Side-chain edits in a nanobody modelled against a Microbacteriaceae acyl carrier protein

The surface covered by the nanobody ran along a helix bearing both acidic and nonpolar side chains, through the following loop and into a short helical turn, with the C-terminal end of the protein at its edge. The target was an acyl carrier protein from Microbacteriaceae, possibly represented by a single domain. All structures and reported effects came from computed predictions, and none was measured.

Target sequence: MSESITSESAAAVSESPVALWLIDRIRFYDQVDAETITLDAPLTDLGLDSIYVLTLCGDIEDTYGLAIDPTFFADYATLGELADGLSARIDGK

Starting nanobody sequence: QVQLQESGGGLVQAGGSLRLSCAASGSIGDIYYATWYRQAPGKQREWVATMSSRGSTDYASSVEGRFTLSRDNAKNTVYLQMNSLKPEDTAVYYCNLYTRDAAYWGQGTQVTVSS

Structure prediction before any mutation:
């Protein structure tokens, strides 16, 4: 069943399919312990160096059809905030 | 040290068109992502559009249908075609390019759209 995501609640967006997808991708990259991959984790703690940021950009393009470049990530402090921002870009497409 | 130079800005009447260019001062290799931002006086910088080397493009809702990104591979130059310009498009426009190994930023070009 598809999950509805509202644009008005950070808590509702933090459980979105995009958030779950991001957690899965970062776990797959295997650069940090799985226990550290939470929505309140700082992006700087997630093993997303310049190589894995580009890898994630490519995975976003493959999955969602979006052109997301690395400058996008600089606007967000945590994984949950990133998920919210990416969801907004997906919804606007 | 390589720097980007934006060009093609200027003063134009509402409804008009401009084409911005983004070119490096030297060789930078293959461009993976090209992004345009803009910043109007007193506002935060706003994302405008991004193009990937895979051919995907995305635009802010405020410009979709009016602005088009393109690239000339022979010149390694990125363009922003801006049609149906409105006074609210008035801003300094900045280019950012990502290659495999580096990011490059321009100093901006002024676009002014008069009513």
């Amino acid at each position: 069943m598809s999950e509805s995501i509202t644009s008005e609640s950070a808590a509702a967006v933090s459980e979105s399919p995009v958030a779950l997808w991001l957690i899965d991708r970062i776990r797959f990259y295997d650069q940090v312990d799985a226990e550290t991959i939470t929505l309140d984790a700082p992006l700087t703690d997630l093993g997303l160096d310049s190589i894995y940021v580009l890898t994630l950009c490519g995975d976003i393009e493959d999955t969602y059809g979006l052109a997301i470049d690395p400058t996008f990530f600089a606007d967000y402090a945590t994984l949950g905030e990133l998920a919210d921002g990416l969801s907004a870009r997906i919804d606007g497409k | 040290q390589v720097q980007l130079q934006e060009s093609g800005g200027g003063l134009v009447q509402a409804g008009g068109s401009l084409r911005l260019s983004c070119a490096a001062s030297g060789s930078i290799g293959d461009i993976y992502y090209a992004t345009w931002y803009r910043q109007a006086p007193g506002k935060q910088r706003e994302w405008v559009a991004t193009m990937s080397s895979r051919g995907s493009t995305d635009y802010a809702s405020s410009v979709e249908g009016r602005f088009t990104l393109s690239r000339d591979n022979a010149k390694n130059t990125v363009y922003l075609q801006m049609n149906s310009l409105k006074p609210e498009d008035t801003a300094v426009y900045y280019c950012n390019l990502y290659t495999r190994d580096a990011a490059y930023w321009g100093q901006g070009t002024q676009v002014t759209v008069s009513s």

Residues are numbered sequentially along each chain, without an antibody numbering scheme. Each candidate was a single edit to the reference, meaning the best design up to that point, and an edit was carried forward only where stated. The starting nanobody was the initial reference.

The first candidate had aspartate in place of Ser52, a CDR2 residue that hydrogen-bonded to the target's Glu61. Predicted binding fell far below that of the reference. No reliable pose emerged. Aspartate is larger than serine and normally cannot donate a hydrogen bond, and its charge would probably repel the glutamate.

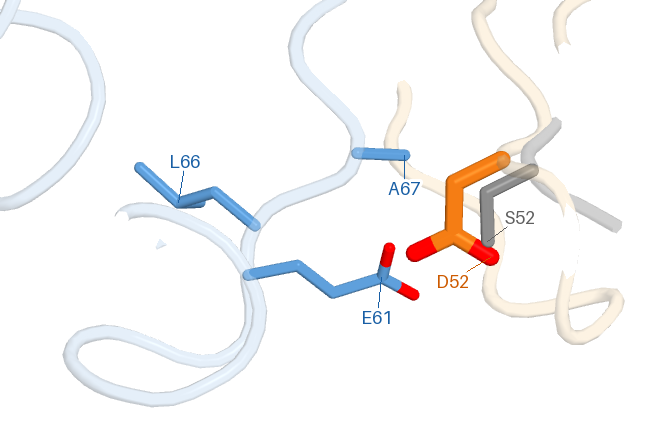
Aspartate in place of Ser52, overlaid on the reference pose near target Glu61, Leu66 and Ala67, with the old side chain gray, the new one orange and target residues blue. In every panel, a dashed line is a polar contact in that particular model; the text follows the consensus of the predictions, so the two can differ.

Tyrosine in place of Ser52 put a different hydroxyl-bearing residue at the same contact with target Glu61. This left the nanobody a much weaker predicted binder, and its placement was uncertain. A hydroxyl at the far end of a bulky ring probably could not occupy the position of serine's.

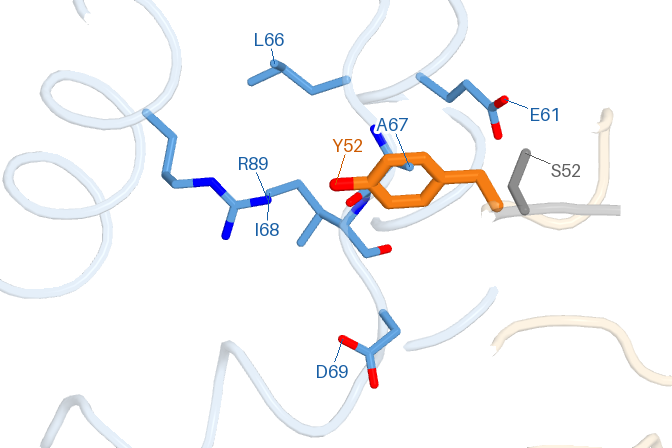
Tyrosine in place of Ser52, overlaid on the reference pose near target Glu61 and Leu66 through Asp69.

Leucine in place of Tyr33 altered a CDR1 residue that lay against the target's Leu54, Cys57, Ile68, Asp69 and Pro70. One would expect this variant to bind far more weakly than the reference. The complex could not be modelled with confidence. Although leucine is hydrophobic, it may lack the reach and flat face needed to cover this largely nonpolar patch.

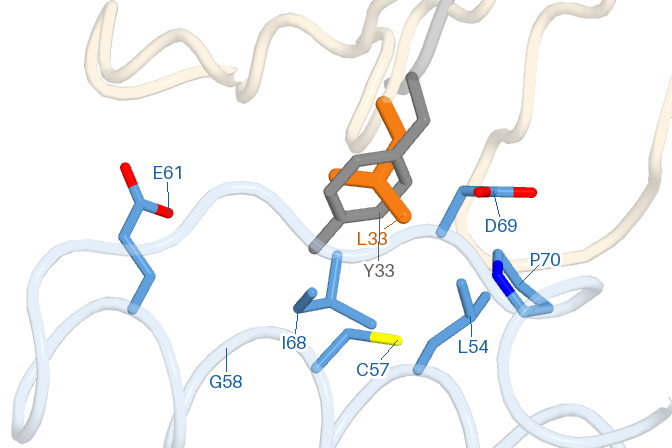
Leucine in place of Tyr33, with target Leu54, Cys57, Ile68, Asp69 and Pro70.

Arginine in place of Asp58 reversed the charge of a CDR2 residue that touched the target's Leu66 and Ala67 and formed a salt bridge with its Lys93. The edit was predicted to destabilize the complex severely, and no dependable binding mode was found. A long cation plausibly suited neither the space beside the loop nor the nearby lysine.

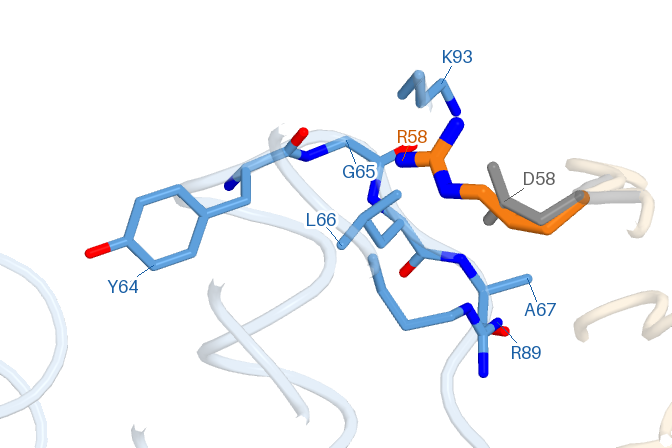
Arginine in place of Asp58, overlaid on the reference pose near target Leu66, Ala67, Arg89 and Lys93.

Histidine in place of Tyr33 offered another ring to the target patch around Cys57, Ile68 and Pro70. Computed binding dropped sharply relative to the reference. The pose was unresolved, and the smaller, more polar imidazole was presumably a poor cover for these nonpolar side chains.

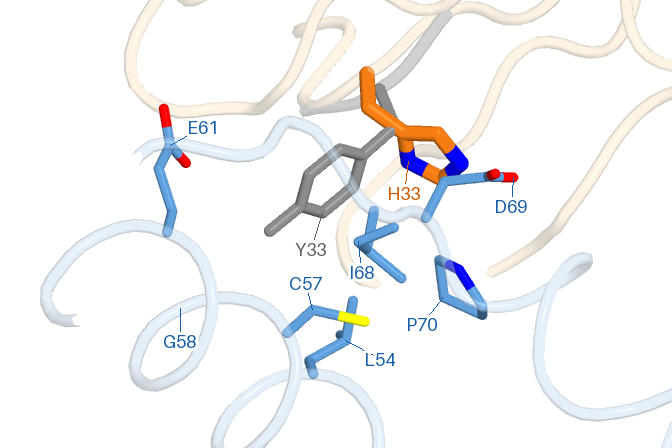
Histidine in place of Tyr33, overlaid on the reference pose near target Leu54, Cys57, Ile68 and Pro70.

Phenylalanine in place of Tyr33 removed just the hydroxyl from the residue covering that patch. The nanobody remained about as good a predicted binder as the reference, which kept its tyrosine. Phe33 touched the same target residues, while packing against target Asp69 shifted from the binder's Thr50 to its Thr35. The six-membered aromatic ring thus appeared to matter, and the hydroxyl to be dispensable.

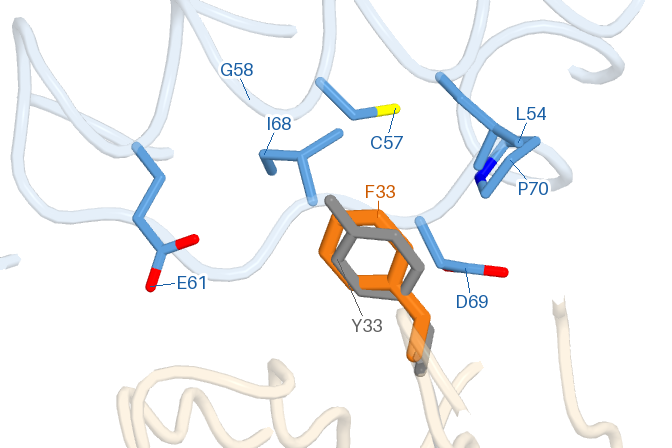
Phenylalanine in place of Tyr33, with target Leu54, Cys57, Ile68, Asp69 and Pro70.

Arginine in place of Ser56 lengthened a CDR2 residue that hydrogen-bonded to target Glu61 and rested against it and Ala67. This variant would be expected to bind about as tightly as the reference, and it was not carried forward. Arg56 formed a salt bridge with Glu61, hydrogen-bonded to the target backbone at Gly65 and packed along the loop through Ala67. Elsewhere, binder Thr35 gained packing on target Asp69, and binder Arg54 lost its packing on target Gly58. The new interactions may only have offset those given up and the cost of ordering a flexible side chain.

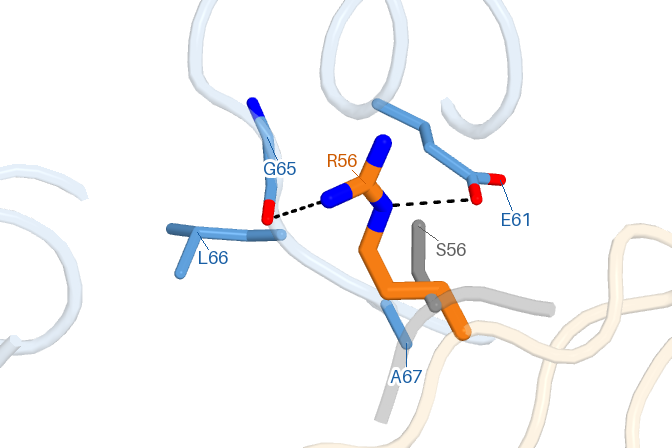
Arginine in place of Ser56, with target Glu61, Gly65, Leu66 and Ala67.

Isoleucine in place of Asp58 put a hydrocarbon where the carboxylate had met target Leu66, Ala67 and Lys93. The modelled result was a greatly destabilized complex with no trustworthy pose. Nonpolar contact with the loop apparently could not replace the interactions of a compact, polar side chain.

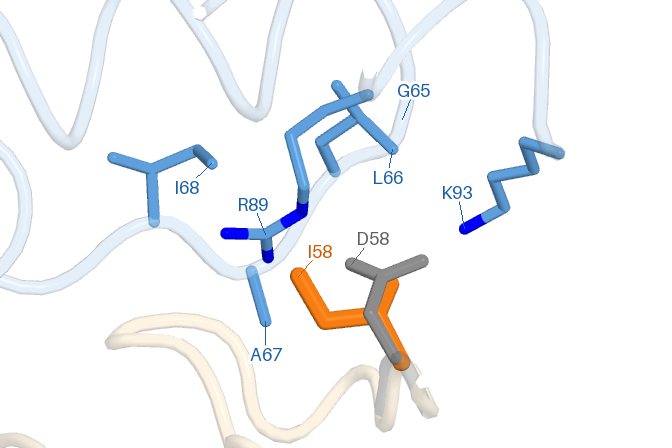
Isoleucine in place of Asp58, overlaid on the reference pose near target Leu66, Ala67 and Lys93.

Leucine in place of Tyr98 changed the CDR3 residue lying on the target's Pro70 and Thr71. Predicted binding was far lower than for the reference, and the nanobody was not confidently placed. Aromatic faces pack well against proline rings, an arrangement that leucine probably could not reproduce.

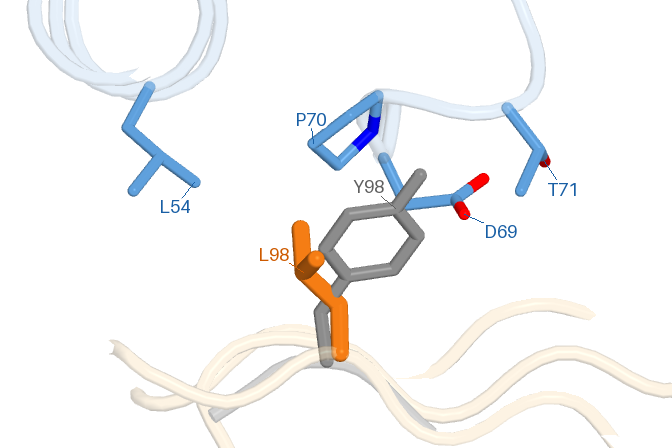
Leucine in place of Tyr98, overlaid on the reference pose near target Asp69, Pro70 and Thr71.

Leucine in place of Ser52 removed the hydroxyl that bonded to target Glu61. It made the nanobody a far weaker binder in the prediction, without a settled pose. Added bulk and a lost hydrogen bond could both have contributed.

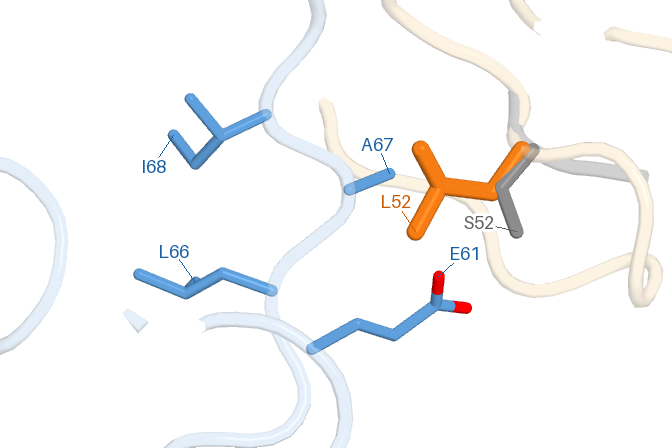
Leucine in place of Ser52, overlaid on the reference pose near target Glu61, Leu66, Ala67 and Ile68.

Tyrosine in place of Asp58 introduced a ring at the contact with target Leu66, Ala67 and Lys93. One would expect much weaker binding from this variant than from the reference. No credible pose was obtained. Since basic, aliphatic and aromatic replacements had fared alike, the position seemed to depend on aspartate's small size, its carboxylate or both.

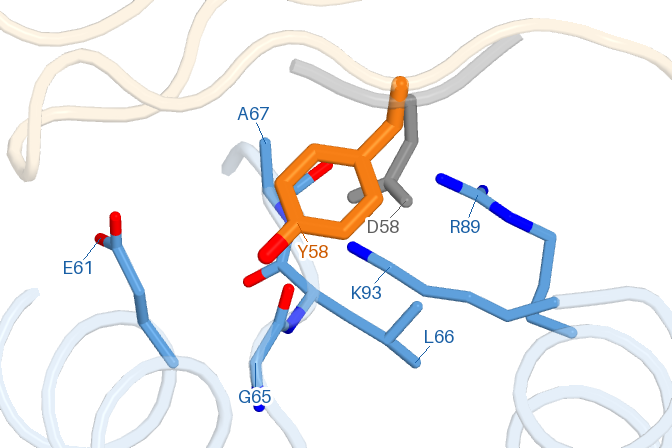
Tyrosine in place of Asp58, overlaid on the reference pose near target Leu66, Ala67, Arg89 and Lys93.

Isoleucine in place of Tyr98 presented a β-branched side chain to target Pro70 and Thr71, where the ring had rested. The edit strongly destabilized the computed complex and left its geometry uncertain. As with leucine, hydrophobicity without a broad, flat surface seemed insufficient.

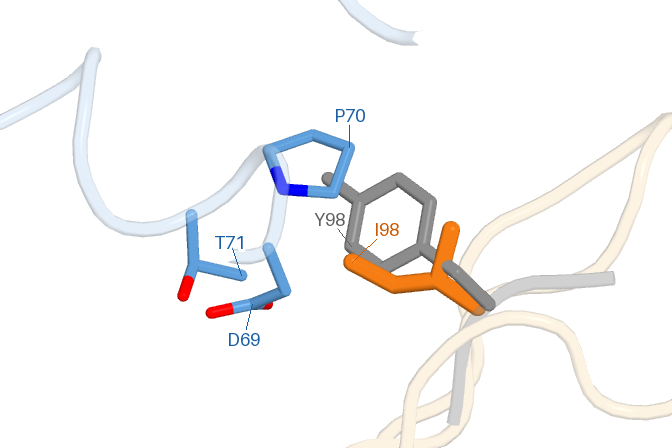
Isoleucine in place of Tyr98, overlaid on the reference pose near target Asp69, Pro70 and Thr71.

Tyrosine in place of Arg54 altered a CDR2 residue that formed salt bridges with target Glu61 and Asp62, packed on Gly58 and Glu61, and hydrogen-bonded to the Gly58 backbone. Modelled binding declined steeply from the reference, with no reliable pose. A neutral ring could not supply the charge pairing that probably anchored CDR2 to this acidic helix face.

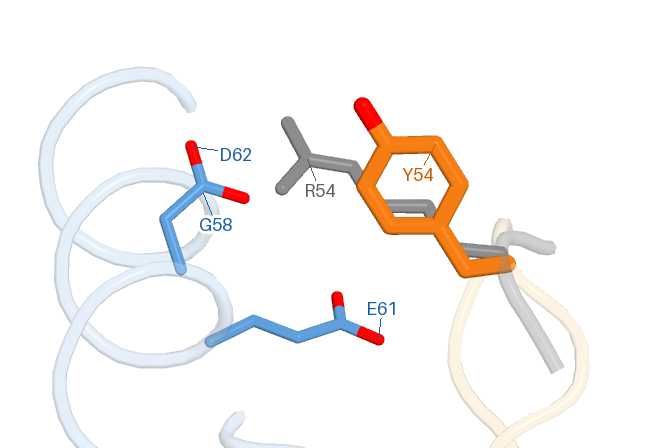
Tyrosine in place of Arg54, overlaid on the reference pose near target Gly58, Glu61 and Asp62.

Leucine in place of Tyr32 changed a CDR1 residue that had no persistent contact with the target. The edit made the nanobody a stronger predicted binder, and this candidate became the reference. Leu32 packed against the target's Leu54, plausibly extending the nonpolar contact made by neighbouring Tyr33.

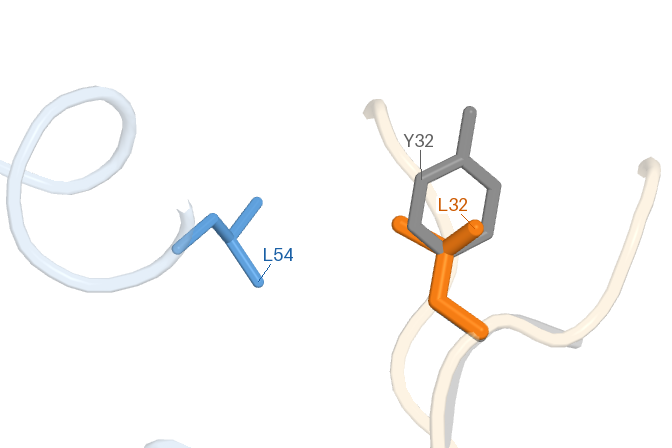
Leucine in place of Tyr32, with target Leu54.

On the Leu32 reference, lysine in place of Ser56 revisited the residue that touched target Glu61 and Ala67. The variant would be expected to bind more weakly than the reference. Lys56 still packed against Glu61, but lost the hydrogen bond and the Ala67 contact and formed no salt bridge. Positive charge alone therefore seemed inadequate; arginine, tested on the earlier reference, may have compensated through its wider hydrogen bonding.

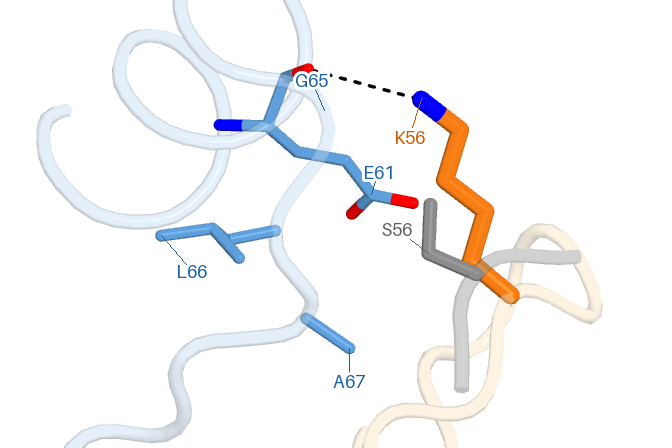
Lysine in place of Ser56, with target Glu61, Gly65, Leu66 and Ala67.

Arginine in place of Thr35 enlarged a CDR1 residue that hydrogen-bonded to target Asp69. The predicted effect was a severe destabilization of the complex. The nanobody adopted a different pose, in which Arg35 formed salt bridges with target Asp59 and Asp62, touched Gly58 and hydrogen-bonded to the Thr55 backbone. Arginine probably did not fit the original interface, and its new charge pairs did not appear to make up for the lost arrangement.

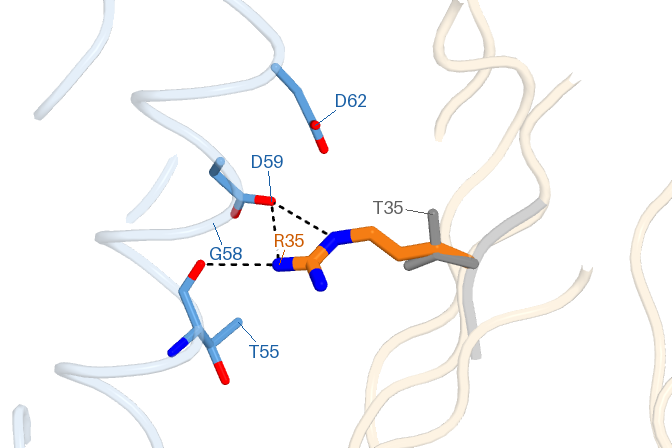
Arginine in place of Thr35, with the earlier binder overlaid on the new pose near target Thr55, Gly58, Asp59 and Asp62.

Tryptophan in place of Tyr98 set a larger ring system at the contact with target Pro70 and Thr71. Predicted binding rose, and this candidate, carrying both Leu32 and Trp98, became the reference. Trp98 packed on target Asp69 and Pro70 and hydrogen-bonded to Thr71. Binder Asn96 also gained a hydrogen bond to Thr71, whereas binder Tyr37 lost one, and Leu32 no longer touched target Leu54. The indole probably helped by combining a broader aromatic face with a hydrogen-bond donor.

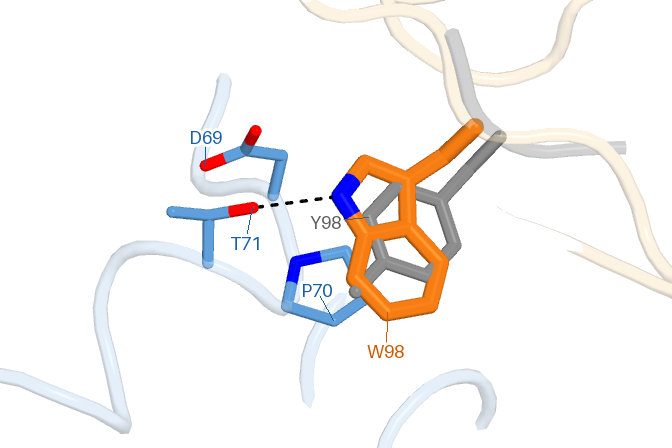
Tryptophan in place of Tyr98, with target Asp69, Pro70 and Thr71.

Leucine in place of Tyr33 was tested again on this reference, where the tyrosine still covered target Leu54, Cys57 and Ile68 through Pro70. It left the nanobody a far weaker predicted binder with no well-defined pose. The retained edits did not seem to relieve the need for a ring here.

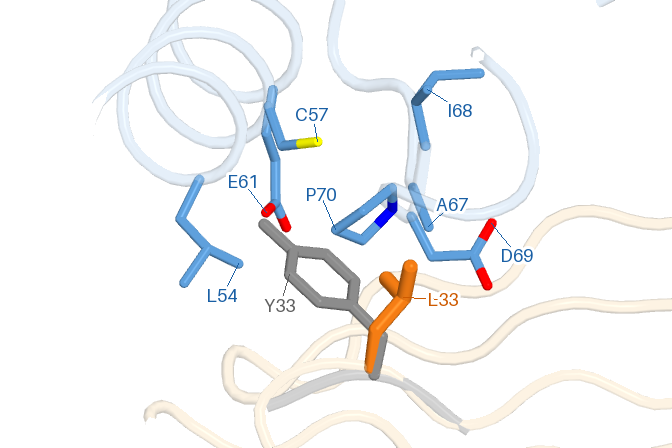
Leucine in place of Tyr33, overlaid on the reference pose near target Leu54, Cys57, Ile68, Asp69 and Pro70.

Arginine in place of Ser52 offered target Glu61 an opposite charge instead of the serine hydrogen bond. One would expect this variant to bind much more weakly than the reference. Its pose could not be established. Acidic, aromatic, aliphatic and basic replacements had all fared poorly, suggesting limited room or a need for serine's exact hydrogen-bond geometry.

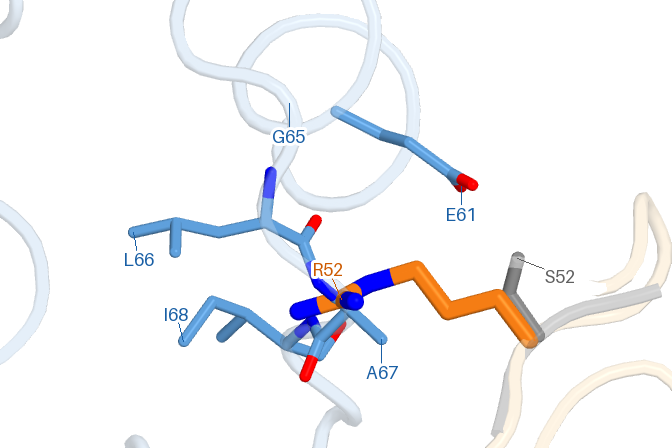
Arginine in place of Ser52, overlaid on the reference pose near target Glu61 and Gly65 through Ile68.

The best design overall had leucine in place of Tyr32 and tryptophan in place of Tyr98. Its interface was modelled with confidence, and its predicted binding was far better than that of the starting nanobody.

Final nanobody sequence: QVQLQESGGGLVQAGGSLRLSCAASGSIGDILYATWYRQAPGKQREWVATMSSRGSTDYASSVEGRFTLSRDNAKNTVYLQMNSLKPEDTAVYYCNLWTRDAAYWGQGTQVTVSS

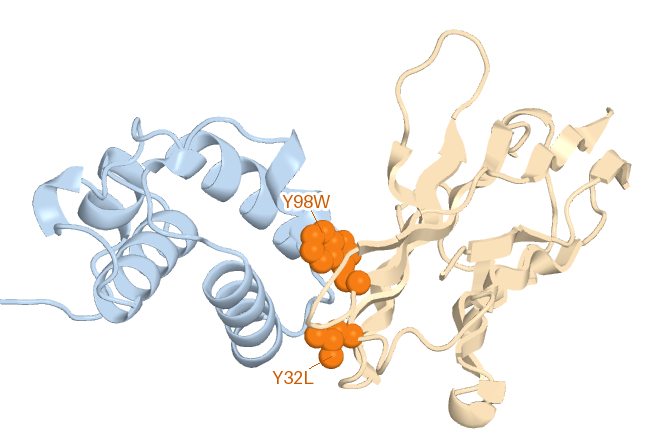
The final complex, with the target pale blue, the nanobody pale orange and the edited side chains as orange spheres.

The predictions favored aromatic cover for the target's nonpolar surface. Binder position 33 needed tyrosine or phenylalanine over target Leu54, Cys57, Ile68 and Pro70, and position 98 did best with tryptophan against target Asp69 through Thr71. Leucine was preferred to tyrosine at binder position 32, although the final contacts did not explain why. The binder's Tyr37, Asn96 and Trp105 around target Thr71, Trp47 on Arg89 and Thr50 on Ala67 also contributed contacts but were not varied.

At the polar contacts, the predictions favored binder Arg54 against target Glu61 and Asp62, Ser52 against Glu61, Thr35 against Asp69, and serine or arginine at position 56. Binder Asp58 was preferred beside the target loop, where it ended up hydrogen-bonded to the Ala67 backbone without the Lys93 salt bridge, so its value may not lie in that charge pair alone. They disfavored aliphatic residues at binder positions 33 and 98, histidine at 33, tyrosine at 54, lysine at 56 and larger side chains at 35, 52 and 58. Although the site was acidic, none of the added positive charges improved predicted binding.